The target is a DUF6593 domain-containing protein from Agaricomycetes.

Target sequence: MSSGNIVLRFQYPPSGSNSDIRTFRVYHVIGDSSDVAELYRFYHPLTGLSSGVTTFQRRNLTTNVWDSAGQIDWTSNSNATVTFGIDDVNIRDLRRAKKSSSKSRRFKAGGSEYKWKIAENNIDLFCVDSRGRTVATWAQSELTLCVVPSAEAILDHLVVTCLLHLWIRQLGRW

Starting minibinder sequence: NEVEEYLQLIRSRFEQATPEQREAMYKDYAKELKEIDGYSEETKKLWKEVYEEIKAGVEADKAAQ

In silico complex, binder last:
């Protein structure tokens, strides 16, 4: 009996590397913790503090070739334009709030709208679809993003928006 | 505290940077400091403390030239 979910473990560089959380690898956990396949690579150059271009690649699991999946072009520590393939979208449109007091962060992907929310433990995150069904969960203690199979088509958006929320939270914001 | 972890990373990067890199970091940090008005007073204090450290380091680099 399979779990059915896509389990993605984030791996950050060693603490002595001077990299921030915009540089990391994502592993797809296929079976037990040792049965993994590297699926994404995110790289942010150490050329400045706020500006720079985070590139991200996705591995084609059929050919084992790494494809350029997009980039995040930062103009400040909290402002950027994300490119998914050929489509550009500003970070403000990947983190929309209906009201200034709202803790939900909305984005569009695959023709639908999704919302990230802070879990009851105030640390973990979850993402719901337009009908309120959970499609992804982030477990901070395990550095793991778990995605339902029906949301595989928007996986790039889920990984990137998860990263963006974790980054902005690290800065002391939401 | 995630903010403290990030700011400690900035300190570490600054300590390992060349004088030219430190000057660039100083300019970037000053720009970032302009965007902290929405932070808590505690968080603002932490950001300002690191700013003074960076500024002092750059001034020391210039004095050594």

All structures and binding effects described here are computed predictions, not laboratory measurements.

## Threonine at position 6

Tyr6, in the binder's first helix, packs against the target's Trp167, Gln170 and Leu171. Is the Y6T variant predicted to bind more strongly than the starting design?

No, far more weakly. The model finds no reliable binding arrangement, probably because threonine is too short to cover the surface that the aromatic ring does.

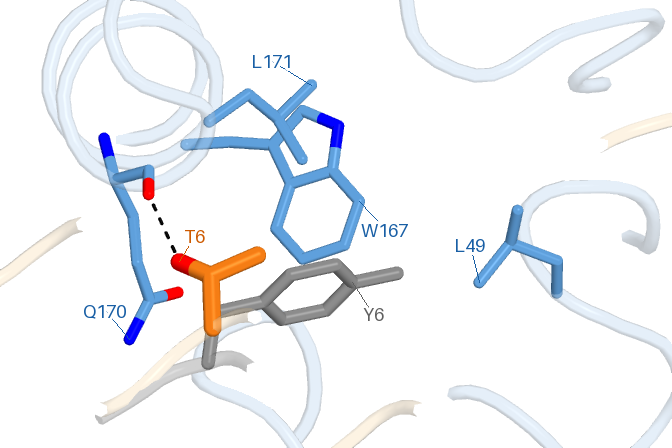
Y6T beside target Leu49, Trp167, Gln170 and Leu171, with the old side chain gray, the new one orange and target residues blue. Dashes in these pictures mark polar contacts in a single prediction; some don't hold up in repeat predictions, and the text doesn't count them.

## Glutamine at position 2

Binder Glu2 forms a salt bridge with target Arg169 and rests on Gln170. Which way does predicted affinity move with E2Q?

Essentially nowhere. Gln2 keeps the packing but loses the salt bridge, which suggests that this charge pair contributes little. Glu2 stays.

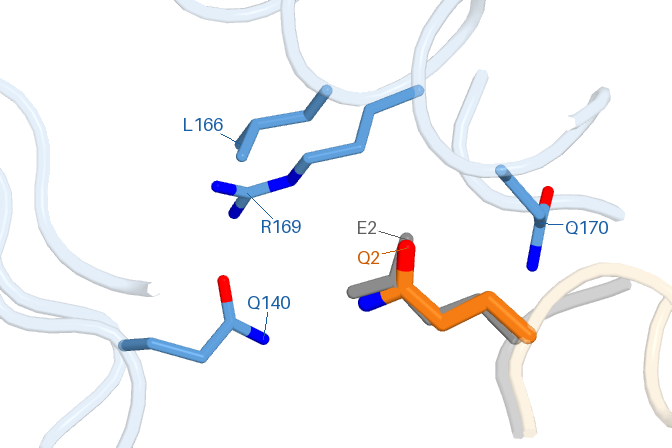
E2Q with target Arg169 and Gln170.

## Valine at position 6

How does Y6V, which replaces the binder ring lying against target Trp167, Gln170 and Leu171, compare with the starting design in modelled affinity?

It falls far short, again with no dependable docking. Hydrophobic valine fares like polar threonine, so the site seems to need tyrosine's size or flat shape.

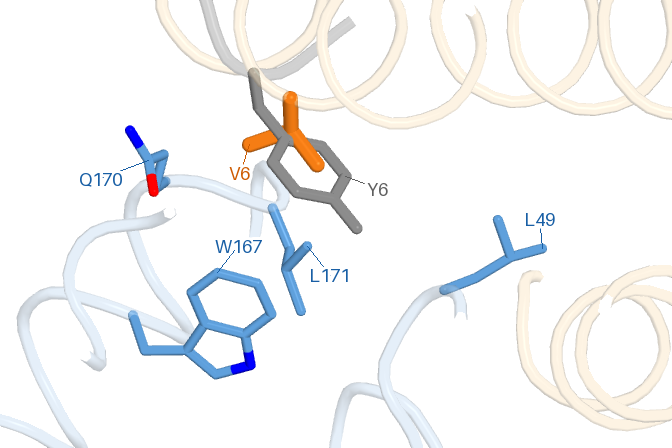
Y6V with target Leu49, Trp167, Gln170 and Leu171.

## Arginine at position 2

True or false: E2R, reversing the binder charge that pairs with target Arg169, is predicted to favor binding.

False; it is about unchanged. Arg2 packs on target Arg169 and Gln170 despite the neighboring positive charge, while other first-helix contacts shift. Charge apparently matters little here, and Glu2 remains.

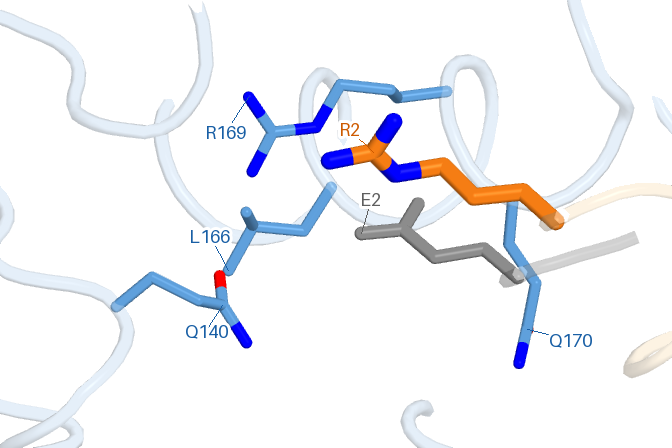
E2R with target Arg169 and Gln170.

## Valine at position 10

Binder Ile10 leans on Leu49 in a target loop. Is predicted binding impaired by I10V?

Not at all; it is enhanced, and this becomes the working design. Val10 still touches Leu49, binder Met25 joins it there, and binder Arg13 gains a hydrogen bond to the backbone of target Gly48. Removing one methyl group may let the loop settle closer.

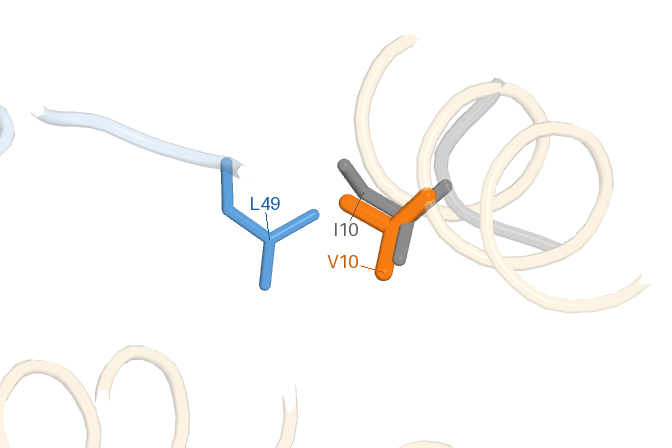
I10V with target Leu49.

## Valine at position 47

Trp47, in the binder's third helix, packs on target Leu171. Is W47V expected to give a stronger binder than the working design?

No, a weaker one, so Trp47 stays. Val47 has no lasting contact with the target and is probably too short to reach it. Contacts elsewhere are both gained and lost.

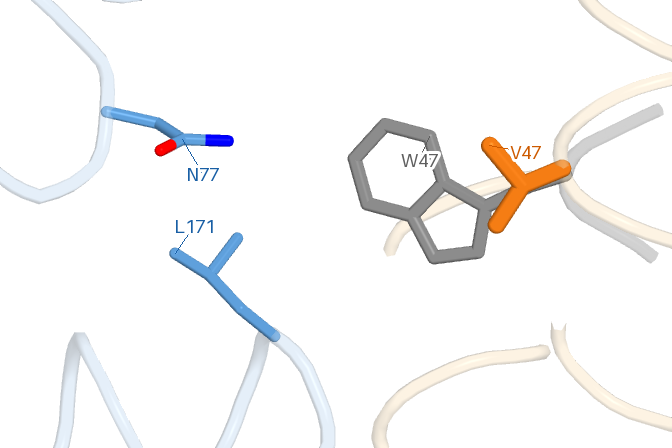
W47V with target Asn77 and Leu171.

## Positions 32, 35 and 39

In the binder's second helix, Glu32 hydrogen-bonds to target Ser50 and Asn77, and Glu35 grazes Ser78 and Arg173. Binder Tyr39, in a loop, bonds to the backbone of target Leu171 and packs along Leu171 to Arg173. Where do E32F, E35K and Y39D together take predicted affinity?

Sharply downward, with no credible complex, and none is kept. Losing both a polar anchor and an aromatic contact could explain it, but the blame cannot be divided.

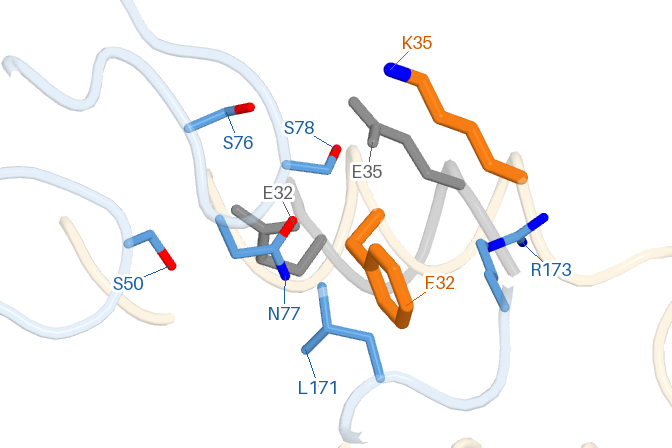
E32F and E35K with target Ser50, Asn77, Ser78 and Arg173.

## Tryptophan at position 2

How does E2W, replacing the binder glutamate beside target Arg169 and Gln170, compare with the working design in computed affinity?

It matches closely and is not adopted. Trp2 packs on both residues and also reaches target Ile123 and Gln140, so extra contact at this end of the helix seems to offer no net gain.

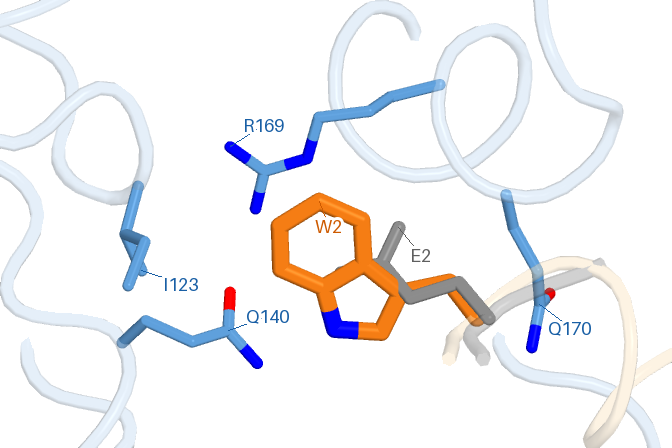
E2W with target Ile123, Gln140, Arg169 and Gln170.

## Positions 5, 13 and 16

Binder Glu5 has no stable target contact. Binder Arg13 packs on target Asn18, pairs with Asp20 and bonds to the Gly48 backbone, while binder Gln16 hydrogen-bonds to Asn18. True or false: E5L, R13K and Q16N together would favor modelled binding.

False; they disfavor it and are dropped. Leu5 makes no steady contact, Asn16 only brushes Asn18, and Lys13 packs on target Asn18 and Leu49 without either polar link. Arginine's branched tip may be needed to bridge the two loops, though this design does not isolate it.

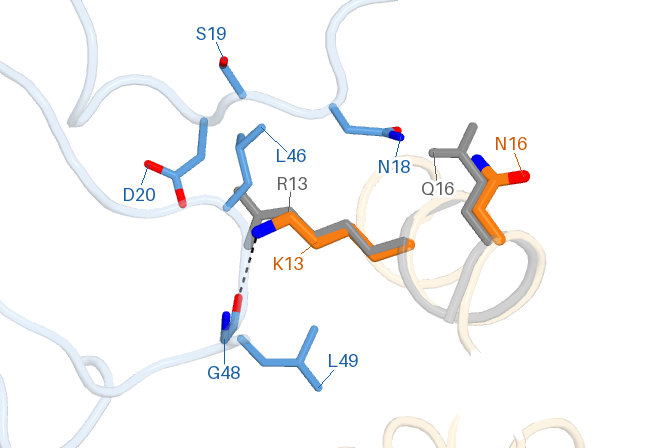
R13K and Q16N with target Asn18, Asp20, Gly48 and Leu49.

## Asparagine at position 12

Binder Ser12 hydrogen-bonds to target Asn18. Does S12N impair predicted binding?

No, it is preserved. Asn12 hardly meets Asn18, so the serine's bond looks dispensable. The working design keeps Ser12.

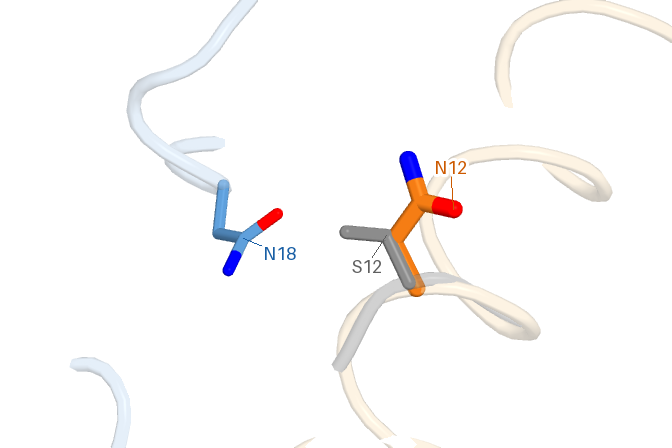
S12N with target Asn18.

## Asparagine at position 5

Binder Glu5 holds no steady contact with the target. Is the E5N variant predicted to be a stronger binder?

No, about equivalent, and the change is left out. Asn5 is just as uninvolved, consistent with a position outside the interface.

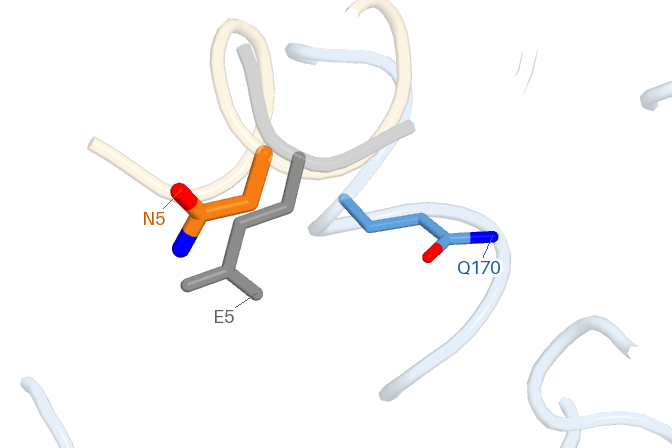
E5N with target Gln170.

## Leucine at position 16

Which direction does expected affinity take with Q16L, which replaces a binder glutamine hydrogen-bonded to target Asn18?

Downward, so Gln16 stays. Leu16 scarcely touches Asn18, and binder Arg13 loses its bond to the target's Gly48 backbone. A bulky hydrophobic group may suit this polar spot poorly; the lost glutamine bond need not be the cause.

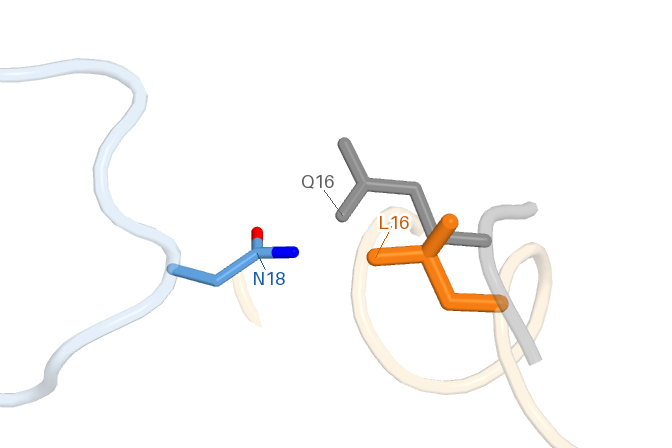
Q16L with target Asn18.

## Tyrosine at position 47

Binder Trp47 rests against target Leu171. How does W47Y compare with the working design in predicted affinity?

It outperforms it and is carried forward. Tyr47 hydrogen-bonds to the Leu171 backbone, while binder Tyr39 gives up its own bond there and binder Arg13 and Glu32 each lose a backbone bond. Tyrosine plausibly combines the reach valine lacked with a well-placed hydroxyl, though the contacts alone do not explain the net gain.

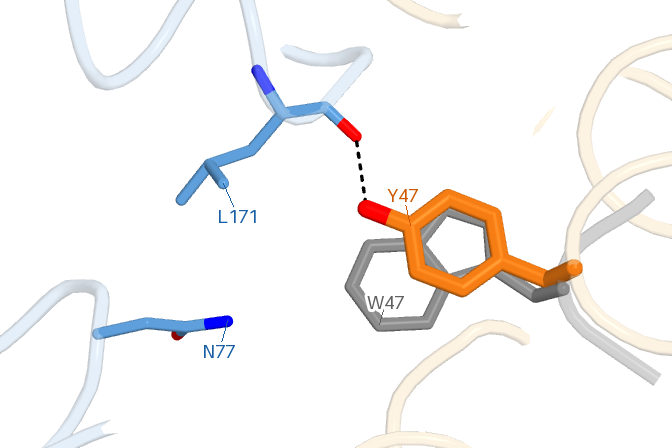
W47Y with target Asn77 and Leu171.

## Positions 9, 16 and 39

Binder Leu9 packs on target Asn18, Ser19 and Asp20, binder Gln16 bonds to Asn18, and binder Tyr39 lies against target Leu171 and Arg173. True or false: L9I, Q16N and Y39W together are predicted to favor binding.

False; they disfavor it and are discarded. Ile9 retains only Asp20, Asn16 barely reaches Asn18, and Trp39 keeps only Arg173. Thinner packing at two sites may be responsible, but no single change can be blamed.

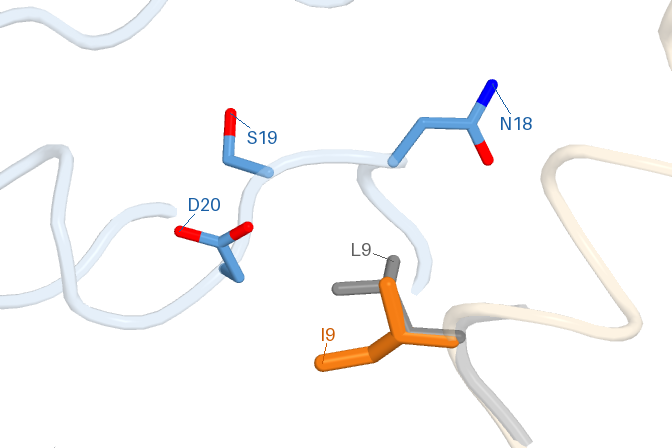
L9I with target Asn18, Ser19 and Asp20.

## Aspartate at position 32

In the working design, binder Glu32 packs on and hydrogen-bonds to target Asn77. Is modelled binding impaired by E32D?

On the contrary, it improves, and Asp32 is kept. It bonds to target Ser50 and the Asn77 backbone, while binder Asp28 gains a bond to the target's Ser51 backbone and binder Arg13 regains Gly48. The shorter side chain probably positions its carboxylate better between the two loops.

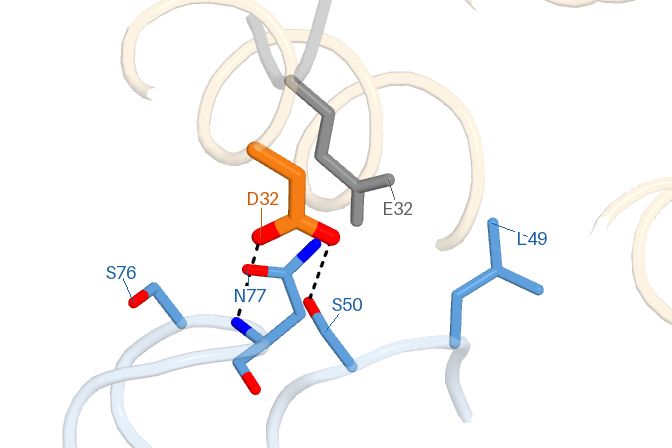
E32D with target Ser50, Ser76 and Asn77.

## Positions 5, 31 and 33

Binder Lys31 hydrogen-bonds to the backbone of target Thr75, whereas binder Glu5 and Leu33 have no persistent target contacts. Do E5N, K31R and L33I together make a stronger predicted binder?

Yes, and all three enter the working design. Arg31 keeps the Thr75 bond, adds one to target Ser50 and packs on Ser76, although binder Glu35 loses its bonds to target Ser76 and Ser78. Asn5 and Ile33 remain uninvolved. Arginine's extra hydrogen-bond donors are a plausible cause, but K31R is not tested alone.

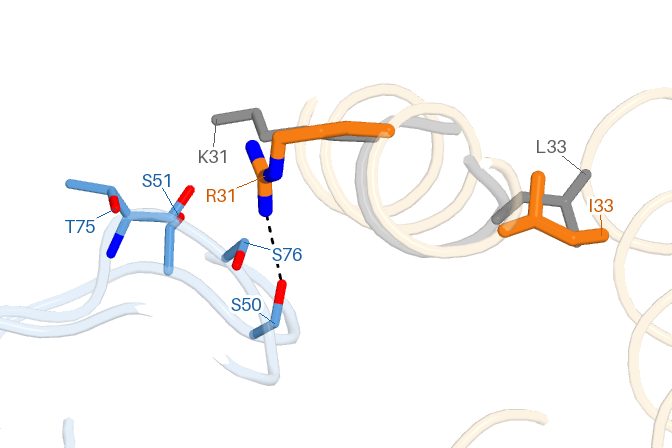
K31R and L33I with target Ser50, Thr75 and Ser76.

## Alanine at position 16

Binder Gln16 still hydrogen-bonds to target Asn18. Which way does computed affinity move with Q16A?

It stays roughly put, and Gln16 is retained. Ala16 makes only glancing contact, so the bond appears optional. Leucine's earlier cost may therefore reflect its bulk, though it was tried in a different working design.

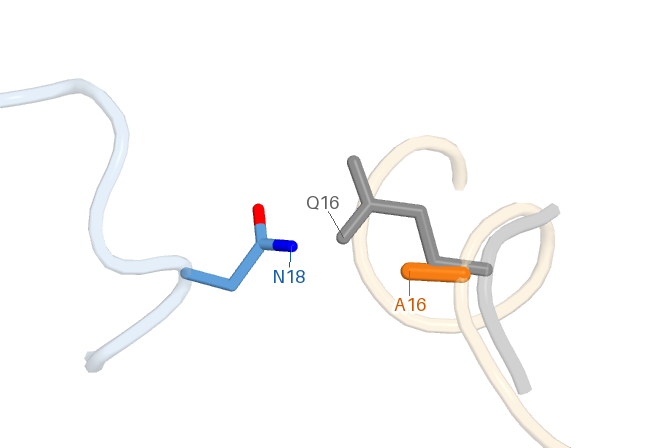
Q16A with target Asn18.

## What this target wants

The best design carries E5N, I10V, K31R, E32D, L33I and W47Y, and is predicted to bind far better than the start, with a confidently modelled interface.

Final sequence: NEVENYLQLVRSRFEQATPEQREAMYKDYARDIKEIDGYSEETKKLYKEVYEEIKAGVEADKAAQ

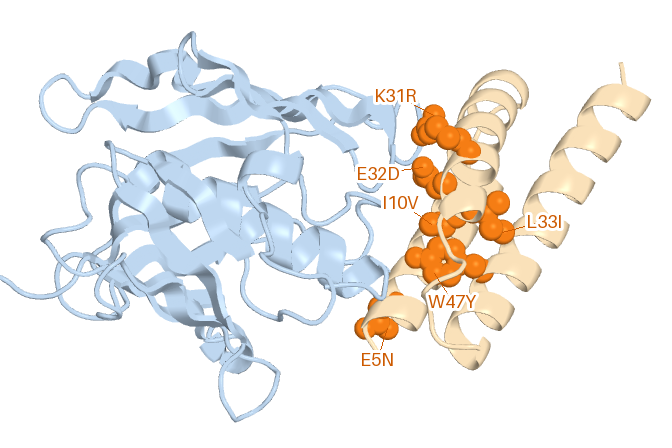
The final complex, with the target pale blue, the binder pale orange and side chains that differ from the start as orange spheres.

The predictions favor large aromatic residues against the target helix holding Trp167, Gln170 and Leu171. Binder Tyr6 covers this patch, and tyrosine at binder position 47 does better than tryptophan, bonding to the Leu171 backbone. Around target Leu49 they favor compact Val10, supported by binder Met25 and Tyr29.

The target's Ser50, Ser51 and Thr75 to Asn77 suit hydrogen-bonding side chains, supplied by binder Asp28, Asp32 and probably Arg31. Binder Leu9, Arg13 and Tyr39 look worth keeping, although they are only changed in combinations. Binder positions 2, 5 and 12 appear tolerant, and position 16 accepts alanine.

The predictions argue against small side chains at binder positions 6 and 47, against leucine at 16, and against replacing the polar anchor at 32 and the ring at 39 together.